# Shaping a minibinder against BetI

The target was the HTH-type transcriptional regulator BetI from Caproiciproducens galactitolivorans.

Target sequence: MQVLVQAAIQLLNESETPEEITSRKIASKAGVNVAMINYCFQSKDELLKTAIDQIMQDSAGDIFAASNTNIPPLNRLWNMLWEICELVVKFRRFTKIYIPYLLLQSEIEIPNHILPTIREYYGNKKSEAECRIIAYQLISFLQLIFYRSDSFYRYTGIHLENPSERKVLLETEFKLLFKEGNTDE

Starting minibinder: MSLLEEFKKELKKAKTEEEARKVRRKYAKKAFEEARAKGGTEEIMREAQELLKIFRALTYKAQAEIAKRN

This is the structural model for those sequences.
């Protein structure tokens, strides 16, 4: 099982077109019989989803492990969401396979990366469930609009791949979600 | 010893895929902490990100070798 996942990871890092990776190439890279793919996984596509998930989680985890904790939580949250967006852009070739998996099949785990920062911002002003809803709302929205980036552009005029336009999106989300109904004096 | 050479030395000790991942996470954190201590300019942080790409590549290679042994 693990030799297949590691072989797929190496091929995905080498390939610009993951849809063209064959079962035979994966098995050859892993040094196993091609039948092992169906024995260990439901299909080549399920193996590839597992390998892509590992690549994305490894990259995201490194970013979050390296985060600067010496700034205010809202600024920290901004930086985390920005880095998630940059990661999705970097790995755009995976978007067609990976985002439906995240939204429809996988457990809800990615919001947990930002959840402690959201808890810190609200303190005791919001329940655990409320903080989780906010975290899920932020992450799932970003996942969906990147998957549907052409439709989102036609609807809003925002090109998500453009950093300046993405900044406007994120500023709008933060204003709506965190600054609603309050103006500090 | 450079941070990359320290990483390679620690990575060689990893006997499981999870141990290798933990070594990478440790050194990713160290690389960014050192970059911030040096002033954290855009160029300094970019250099840290390039080093992290090298850490990931070496870690996947180590994990593949570990997987073949098990």
């Amino acid at each position: 099982m693990q030799v297949l996942v590691q072989a797929a990871i190496q091929l995905l890092n080498e390939s610009e077109t993951p849809e063209e990776i064959t079962s035979r190439k994966i098995a050859s890279k892993a040094g196993v019989n091609v039948a092992m793919i169906n024995y260990c996984f439901q299909s080549k596509d399920e193996l590839l989803k597992t390998a892509i998930d590992q690549i994305m989680q490894d990259s995201a985890g490194d970013i979050f492990a390296a985060s600067n904790t010496n700034i205010p939580p809202l600024n920290r949250l901004w930086n985390m969401l920005w880095e998630i967006c940059e990661l999705v852009v970097k790995f755009r070739r995976f978007t067609k396979i990976y985002i439906p998996y995240l939204l429809l099949q996988s457990e809800i785990e990615i919001p947990n990366h930002i959840l402690p920062t959201i808890r810190e911002y609200y303190g005791n002003k919001k329940s655990e469930a409320e903080c989780r809803i906010i975290a899920y709302q932020l992450i799932s929205f970003l996942q969906l609009i990147f998957y549907r980036s052409d439709s989102f552009y036609r609807y809003t005029g925002i090109h998500l791949e453009n950093p300046s336009e993405r900044k406007v999106l994120l500023e709008t989300e933060f204003k709506l979600l965190f600054k609603e109904g309050n103006t500090d004096e | 010893m450079s941070l990359l050479e320290e990483f390679k030395k620690e990575l060689k000790k990893a006997k499981t895929e999870e141990e290798a991942r933990k070594v990478r996470r440790k050194y990713a954190k160290k690389a960014f902490e050192e970059a911030r201590a040096k002033g954290g300019t855009e160029e300094i942080m970019r250099e840290a990100q390039e080093l992290l790409k090298i850490f990931r590549a070496l870690t996947y290679k180590a994990q593949a070798e570990i997987a073949k042994r098990n």

All the structures and binding outcomes that follow were computed, and none was measured.

## Helix 3 and the start of the target chain

Let's begin with Ala67→Gly + Lys68→Asn, a mutant predicted to bind far more weakly than the starting design, our first template. Near the end of binder helix 3, Ala67 had rested against the target's Gln2 and Val3, while Lys68 grazed target Val3, Lys29 and Ala30. The mutant could not be placed reliably. Glycine removes a methyl group and loosens a helix, which may have mattered, although the swaps were not separated.

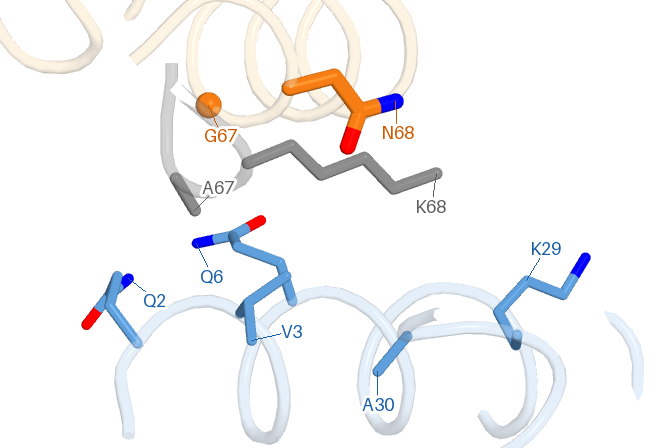
Ala67→Gly + Lys68→Asn near target Gln2, Val3, Lys29 and Ala30, with old side chains gray, new ones orange and target residues blue. Dashes in these pictures mark polar contacts in a single prediction; the text goes by what most predictions agree on, which may be fewer bonds.

Gln63→Glu, also on helix 3, was heavily disfavored by the calculation. The glutamine had only brushed the target's Gln6, and with glutamate no dependable complex emerged. So faint a contact hardly explains the result. Since the shapes are similar, added negative charge near an acidic target surface is a possible cause.

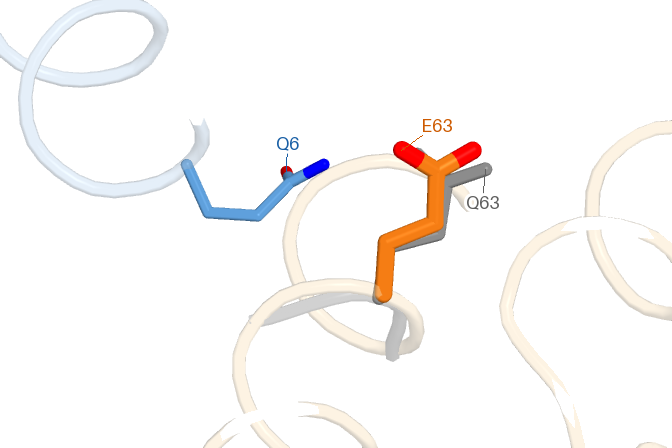
Gln63→Glu beside target Gln6, laid onto the template's pose.

## The acidic patch and its neighbors

On helix 2, Arg24→Phe + Phe32→Leu ranked far lower. Arg24 had formed salt bridges with the target's Asp58 and Asp62, and Phe32 had lain against target Ala66. The mutant's position was uncertain. Phenylalanine cannot supply the charge those aspartates pair with, though the smaller side chain at 32 may share the blame.

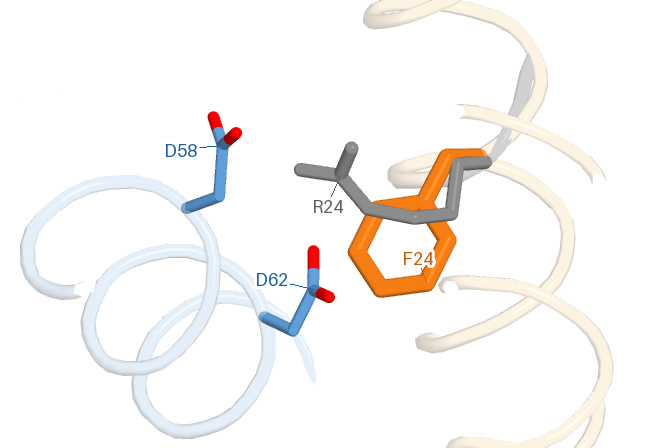
Arg24→Phe with target Asp58 and Asp62, overlaid on the template's pose.

Arg21→Gln + Gln49→His + Leu52→Thr was expected to be a stronger binder. On helix 2, position 21 traded a salt bridge with target Asp58 for a hydrogen bond. On helix 3, position 49 went from skimming target Glu83 to packing against Ile63, while threonine at 52 stayed as marginal to target Asp62 as leucine had been. The binder's Phe32 also picked up target Asp62 and Ala65, although its Arg25 lost a salt bridge to Asp62. Better packing may have outweighed the lost charge pairs. All three swaps went into the new template.

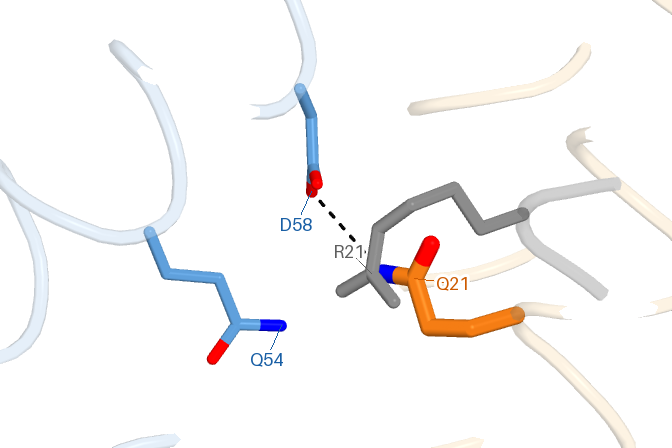
Arg21→Gln next to target Gln54 and Asp58.

Next came Phe32→Tyr + Arg56→Lys + Lys68→Tyr, which was predicted to bind much more weakly. Phe32 had covered target Asp62, Ala65 and Ala66. Arg56, on helix 3, had lain along target Asp58 and Ser59 and paired with Asp62, and Lys68 had hydrogen-bonded to the backbone of target Lys29. No clear arrangement survived. Lysine keeps arginine's charge but lacks its broad, flat bonding group, one possible cost among several.

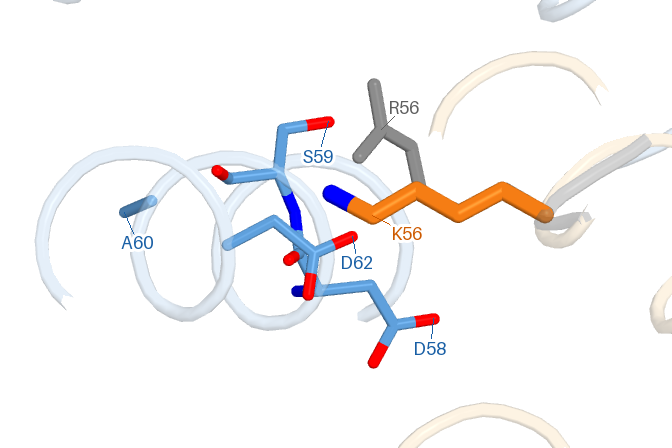
Arg56→Lys among target Asp58, Ser59 and Asp62, shown on the template's pose.

## Around Ile63 and the adjoining loop

The calculation strongly favored Arg36→Phe + Thr52→Tyr. Arg36, on helix 2, had touched target Asn68 and hydrogen-bonded to the backbone of Ser67. Phenylalanine instead settled against target Ala66, Thr69, Ile71 and Arg76. Where threonine had scarcely reached the target, Tyr52 packed against Asp62 and Ile63 and hydrogen-bonded to Asp62.

The whole binder shifted, bringing its Ala28 onto target Asp62 and its Phe32 onto Ile63, while its Gln21 let go of Asp58. The rings plausibly filled space that the earlier side chains had left open. This mutant became the template.

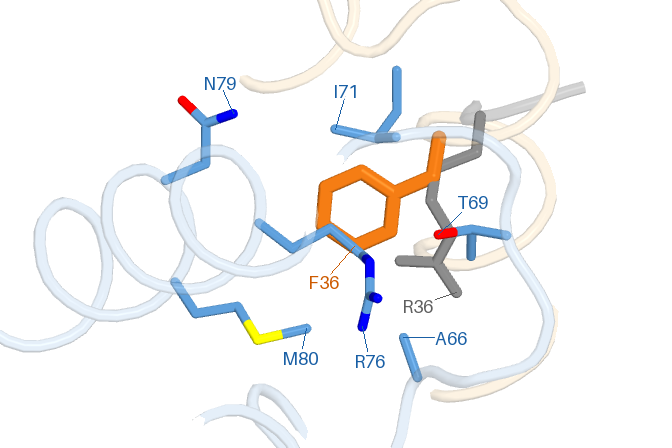
Arg36→Phe near target Ala66, Thr69, Ile71 and Arg76, with the old binder laid onto the new pose.

## Helix 3 across the target's face

His49→Glu + Tyr60→Leu was expected to be a far weaker binder. His49 had by now come to lean on target Glu83 and hydrogen-bond to it. Tyr60 had nestled against target Ile9, Asn13 and Ile55, with a hydrogen bond to Asp58. The mutant found no convincing placement. Glutamate would face another acid, and leucine has no hydroxyl to offer, so either swap could have hurt.

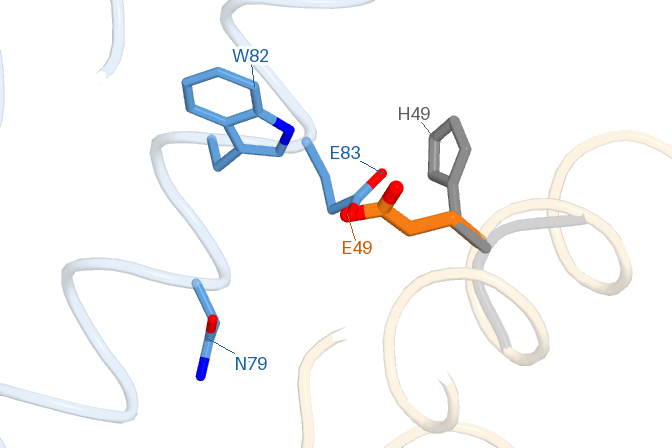
His49→Glu near target Asn79, Trp82 and Glu83, superimposed on the template's pose.

At the same positions, His49→Tyr + Tyr60→Lys also ranked much lower, with no trustworthy complex. Tyrosine might crowd the spot where histidine met target Glu83. Lysine could in principle pair with target Asp58, but would poorly replace a ring against Ile9 and Ile55. Both mutants removed Tyr60, which suggested its importance without isolating it.

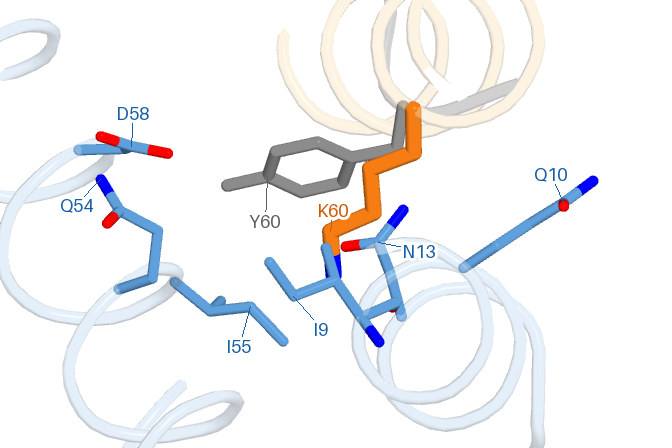
Tyr60→Lys among target Ile9, Asn13, Ile55 and Asp58, drawn on the template's pose.

Now take Tyr52→Gln alone, which was predicted to bind far more weakly. Glutamine still touched target Asp62 and hydrogen-bonded to its backbone, but the contact with Ile63 disappeared. The binder's Phe36 also lost target Arg76, and gains by its Gln21 and Phe32 did not compensate. This single swap showed that Tyr52 mattered, probably because its ring combined nonpolar packing with a well-placed hydroxyl.

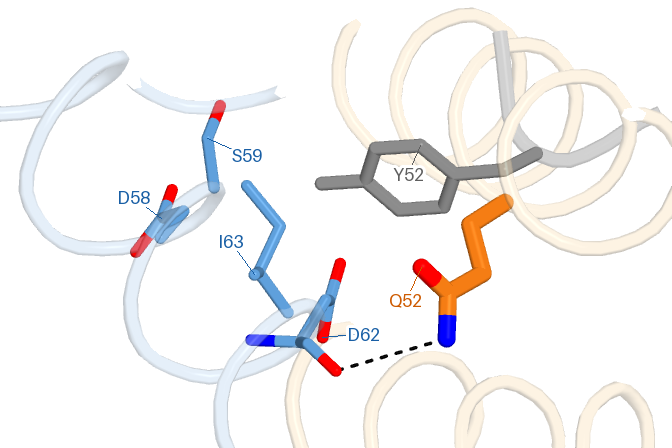
Tyr52→Gln beside target Ser59, Asp62 and Ile63.

## Contacts along both helices

Ala28→Gly + Phe32→Leu was sharply disfavored by the calculation. These helix 2 residues had sat against target Asp62 and Ile63, respectively, and without them the binding geometry was unresolved. Both swaps shrink a side chain, so a gap in the packing is a reasonable guess, perhaps compounded by glycine's flexibility.

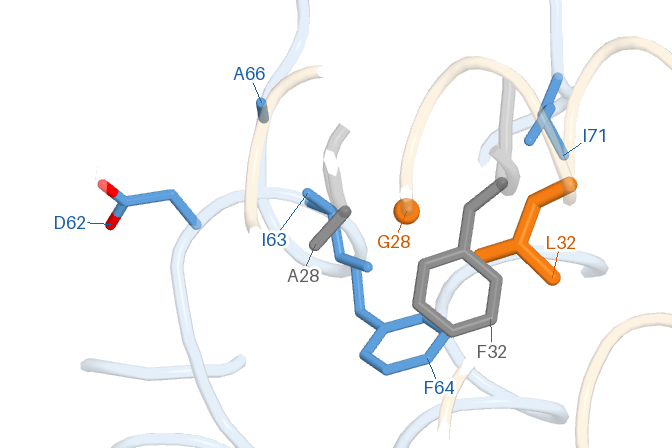
Ala28→Gly + Phe32→Leu near target Asp62, Ile63 and Ala66.

With Lys29→Glu + Ala57→Leu, the binder ranked far lower and had no reliable position. Its Lys29, on helix 2, had only skirted target Ala65 and Ser67, and Ala57, on helix 3, had just reached target Asn13. Those light contacts say little about why. The charge reversal or leucine's bulk could have been responsible.

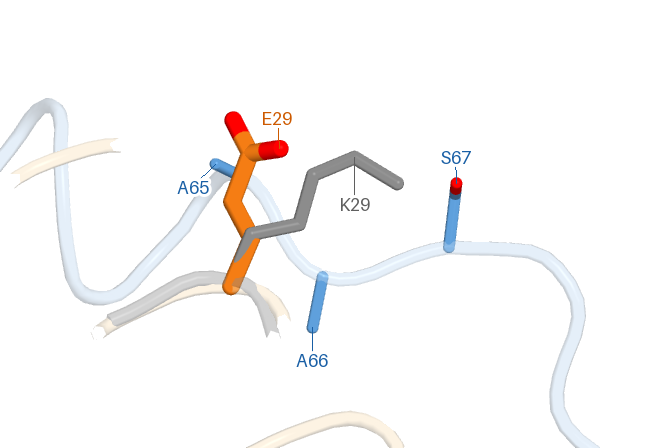
The binder's Lys29→Glu near target Ala65, Ala66 and Ser67, laid onto the template's pose.

Phe32→Val + Ala67→Gly was expected to be a much weaker binder. Phe32 had met target Ile63, while Ala67 had fitted against target Gln2, Val3 and Gln6. No settled complex was obtained. Valine and glycine both offer less surface and suit helices less well, so two separate parts of the interface may have suffered.

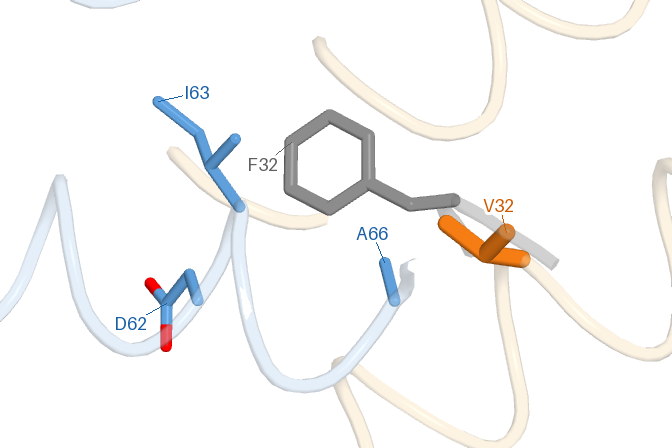
Phe32→Val facing target Asp62, Ile63 and Ala66.

For Gln63→Lys, the ranking was about the same, and the template stayed. A hydrogen bond to target Gln6 became a packing contact. The binder's Arg25 regained its salt bridge with target Asp62, while its Glu33 and Phe36 lost Ala66. Set beside the glutamate result on an earlier template, this suggested that position 63 tolerated positive charge better than negative.

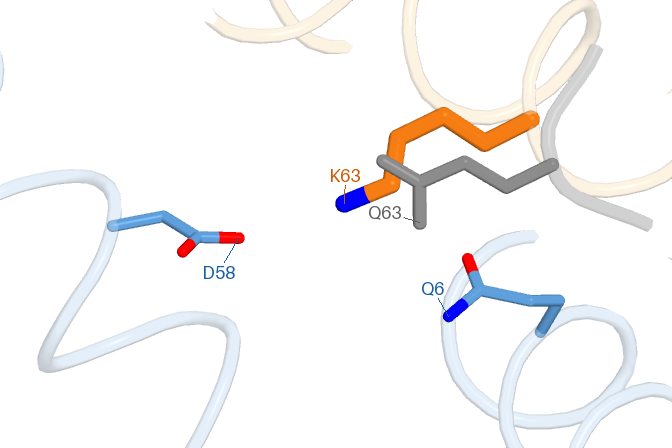
Gln63→Lys with target Gln6 and Asp58.

Ala28→Asp + Lys29→Arg + Gly39→Ala was predicted to bind much more weakly. Ala28 had sat directly against target Asp62. The binder's Lys29 had grazed target Ala65 and Ser67, and Gly39, in the loop after helix 2, had grazed target Ile71. The mutant could not be positioned with confidence. Pressing one aspartate against another is the obvious suspect, though it was never tested alone.

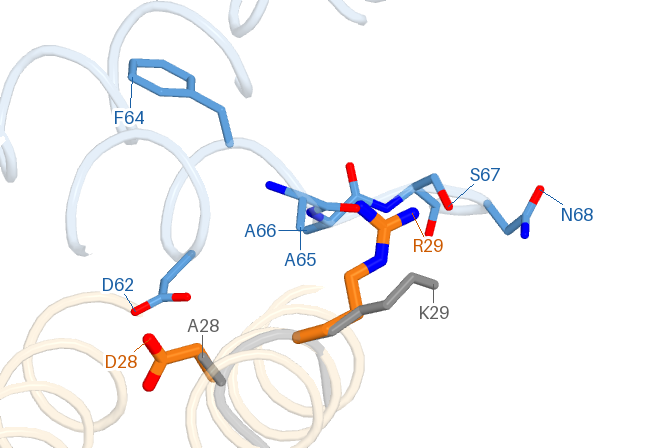
Ala28→Asp + Lys29→Arg near target Asp62, Ala65 and Ser67, overlaid on the template's pose.

The calculation strongly disfavored Arg25→Lys + Phe32→Tyr + Tyr52→Arg, leaving its placement unclear. Arg25, on helix 2, had been only lightly in touch with target Asp62, but both rings had packed against Ile63. Arginine at 52 might pair with Asp62, yet it sacrificed the tyrosine already seen to matter. A new hydroxyl at 32 may also have been awkward beside a nonpolar residue.

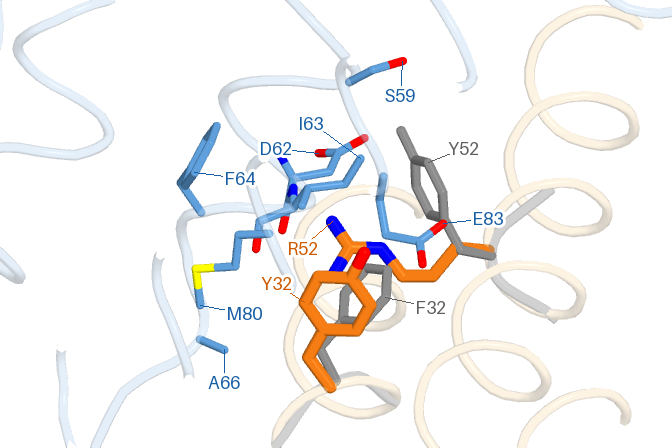
Phe32→Tyr + Tyr52→Arg around target Asp62, Ile63 and Glu83, shown on the template's pose.

## The glutamine edge and the Ile9 patch

Glu17→Leu, early in helix 2, was predicted to bind more tightly. Glutamate had hydrogen-bonded to target Gln2 and Gln6, whereas leucine simply packed against both. The binder's Arg25 gained a salt bridge with target Asp62, and its Phe36 lost Thr69. Exposed hydrogen bonds compete with water, so shedding a negative charge while keeping some contact may have been a good trade. Leu17 joined the template.

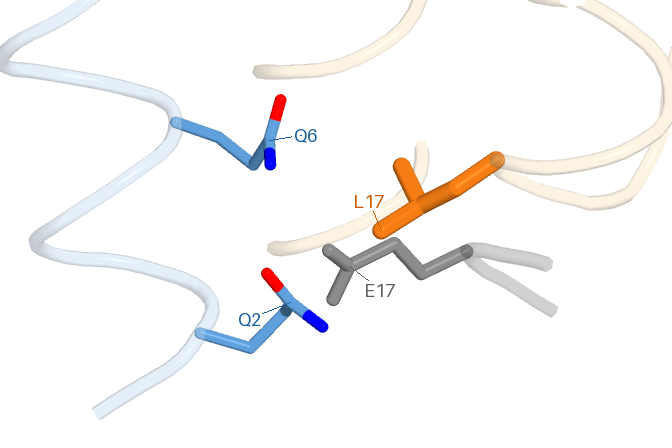
Glu17→Leu against target Gln2 and Gln6.

Arg25→Lys + Tyr60→Arg ranked far lower. Arg25 had been touching target Gly61 and pairing with Asp62, while Tyr60 still lay on target Ile9, Asn13 and Ile55 and bonded to Asp58. No credible binding mode remained. Like leucine and lysine before it, arginine probably could not reproduce the tyrosine's fit, although lysine at 25 may have contributed.

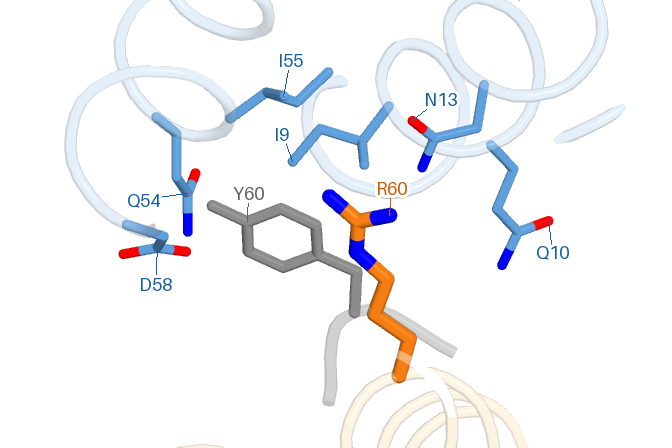
Tyr60→Arg among target Ile9, Asn13, Ile55 and Asp58.

Leu17→Ala + Ala64→Leu was expected to bind about as well as the template, which was kept. Alanine at 17 lost steady contact with target Gln2 and Gln6. On helix 3, leucine at 64 kept alanine's contact with target Gln6 and extended to Ala7 and Lys29. The changes may have offset each other, or neither may have mattered much.

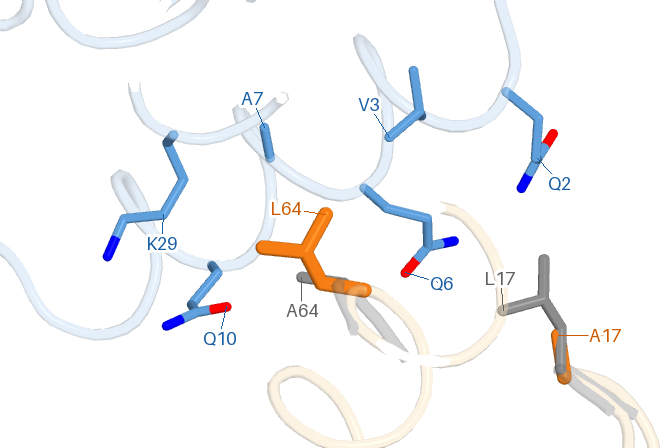
Leu17→Ala + Ala64→Leu near target Gln2, Gln6, Ala7 and Lys29.

## The whole interface

The best design was the template that emerged from Glu17→Leu. It carried Glu17→Leu + Arg21→Gln + Arg36→Phe + Gln49→His + Leu52→Tyr, ranked far higher than the start, and had a confidently modelled interface.

Final minibinder: MSLLEEFKKELKKAKTLEEAQKVRRKYAKKAFEEAFAKGGTEEIMREAHELYKIFRALTYKAQAEIAKRN

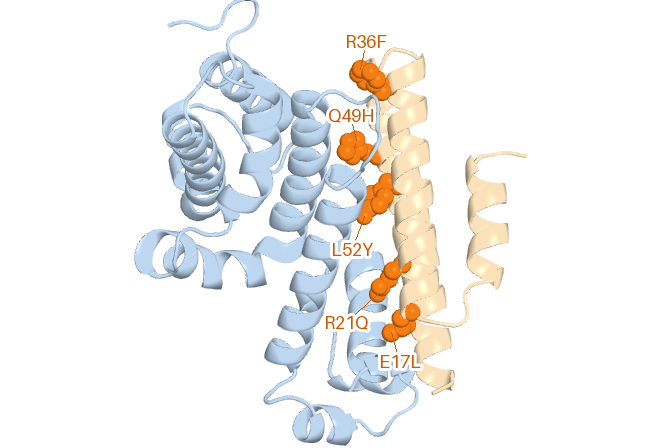
The final complex, with the target pale blue, the binder pale orange and side chains that differ from the start as orange spheres.

So what did this target want? The predictions favored aromatic side chains at the core of the interface. The firmest case was the binder's Tyr52, which in the final model packed against target Ile63 and hydrogen-bonded to Ser59 and Asp62. Phe32 also met target Ile63, Phe36 covered Ile71 and Pro72, and Tyr60 joined packing on Ile9 and Ile55 with a hydrogen bond to Asp58. The evidence for those three rings came from combined swaps.

Around them, the predictions favored positive charges and hydrogen-bond donors facing the target's acids: Arg24 at Asp58 and Asp62, Arg25 at Asp62, and His49 and Arg56 at Glu83. Alanine suited the close approaches at binder positions 28 and 67, and leucine was preferred to glutamate at 17, beside target Gln2 and Gln6.

The calculation disfavored glutamate at binder position 63 and glutamine at 52, each on its own. Combined swaps also argued, less directly, against new acids at 28, 29 or 49, glycine in the contacting helices, and replacing Phe32 or Tyr60.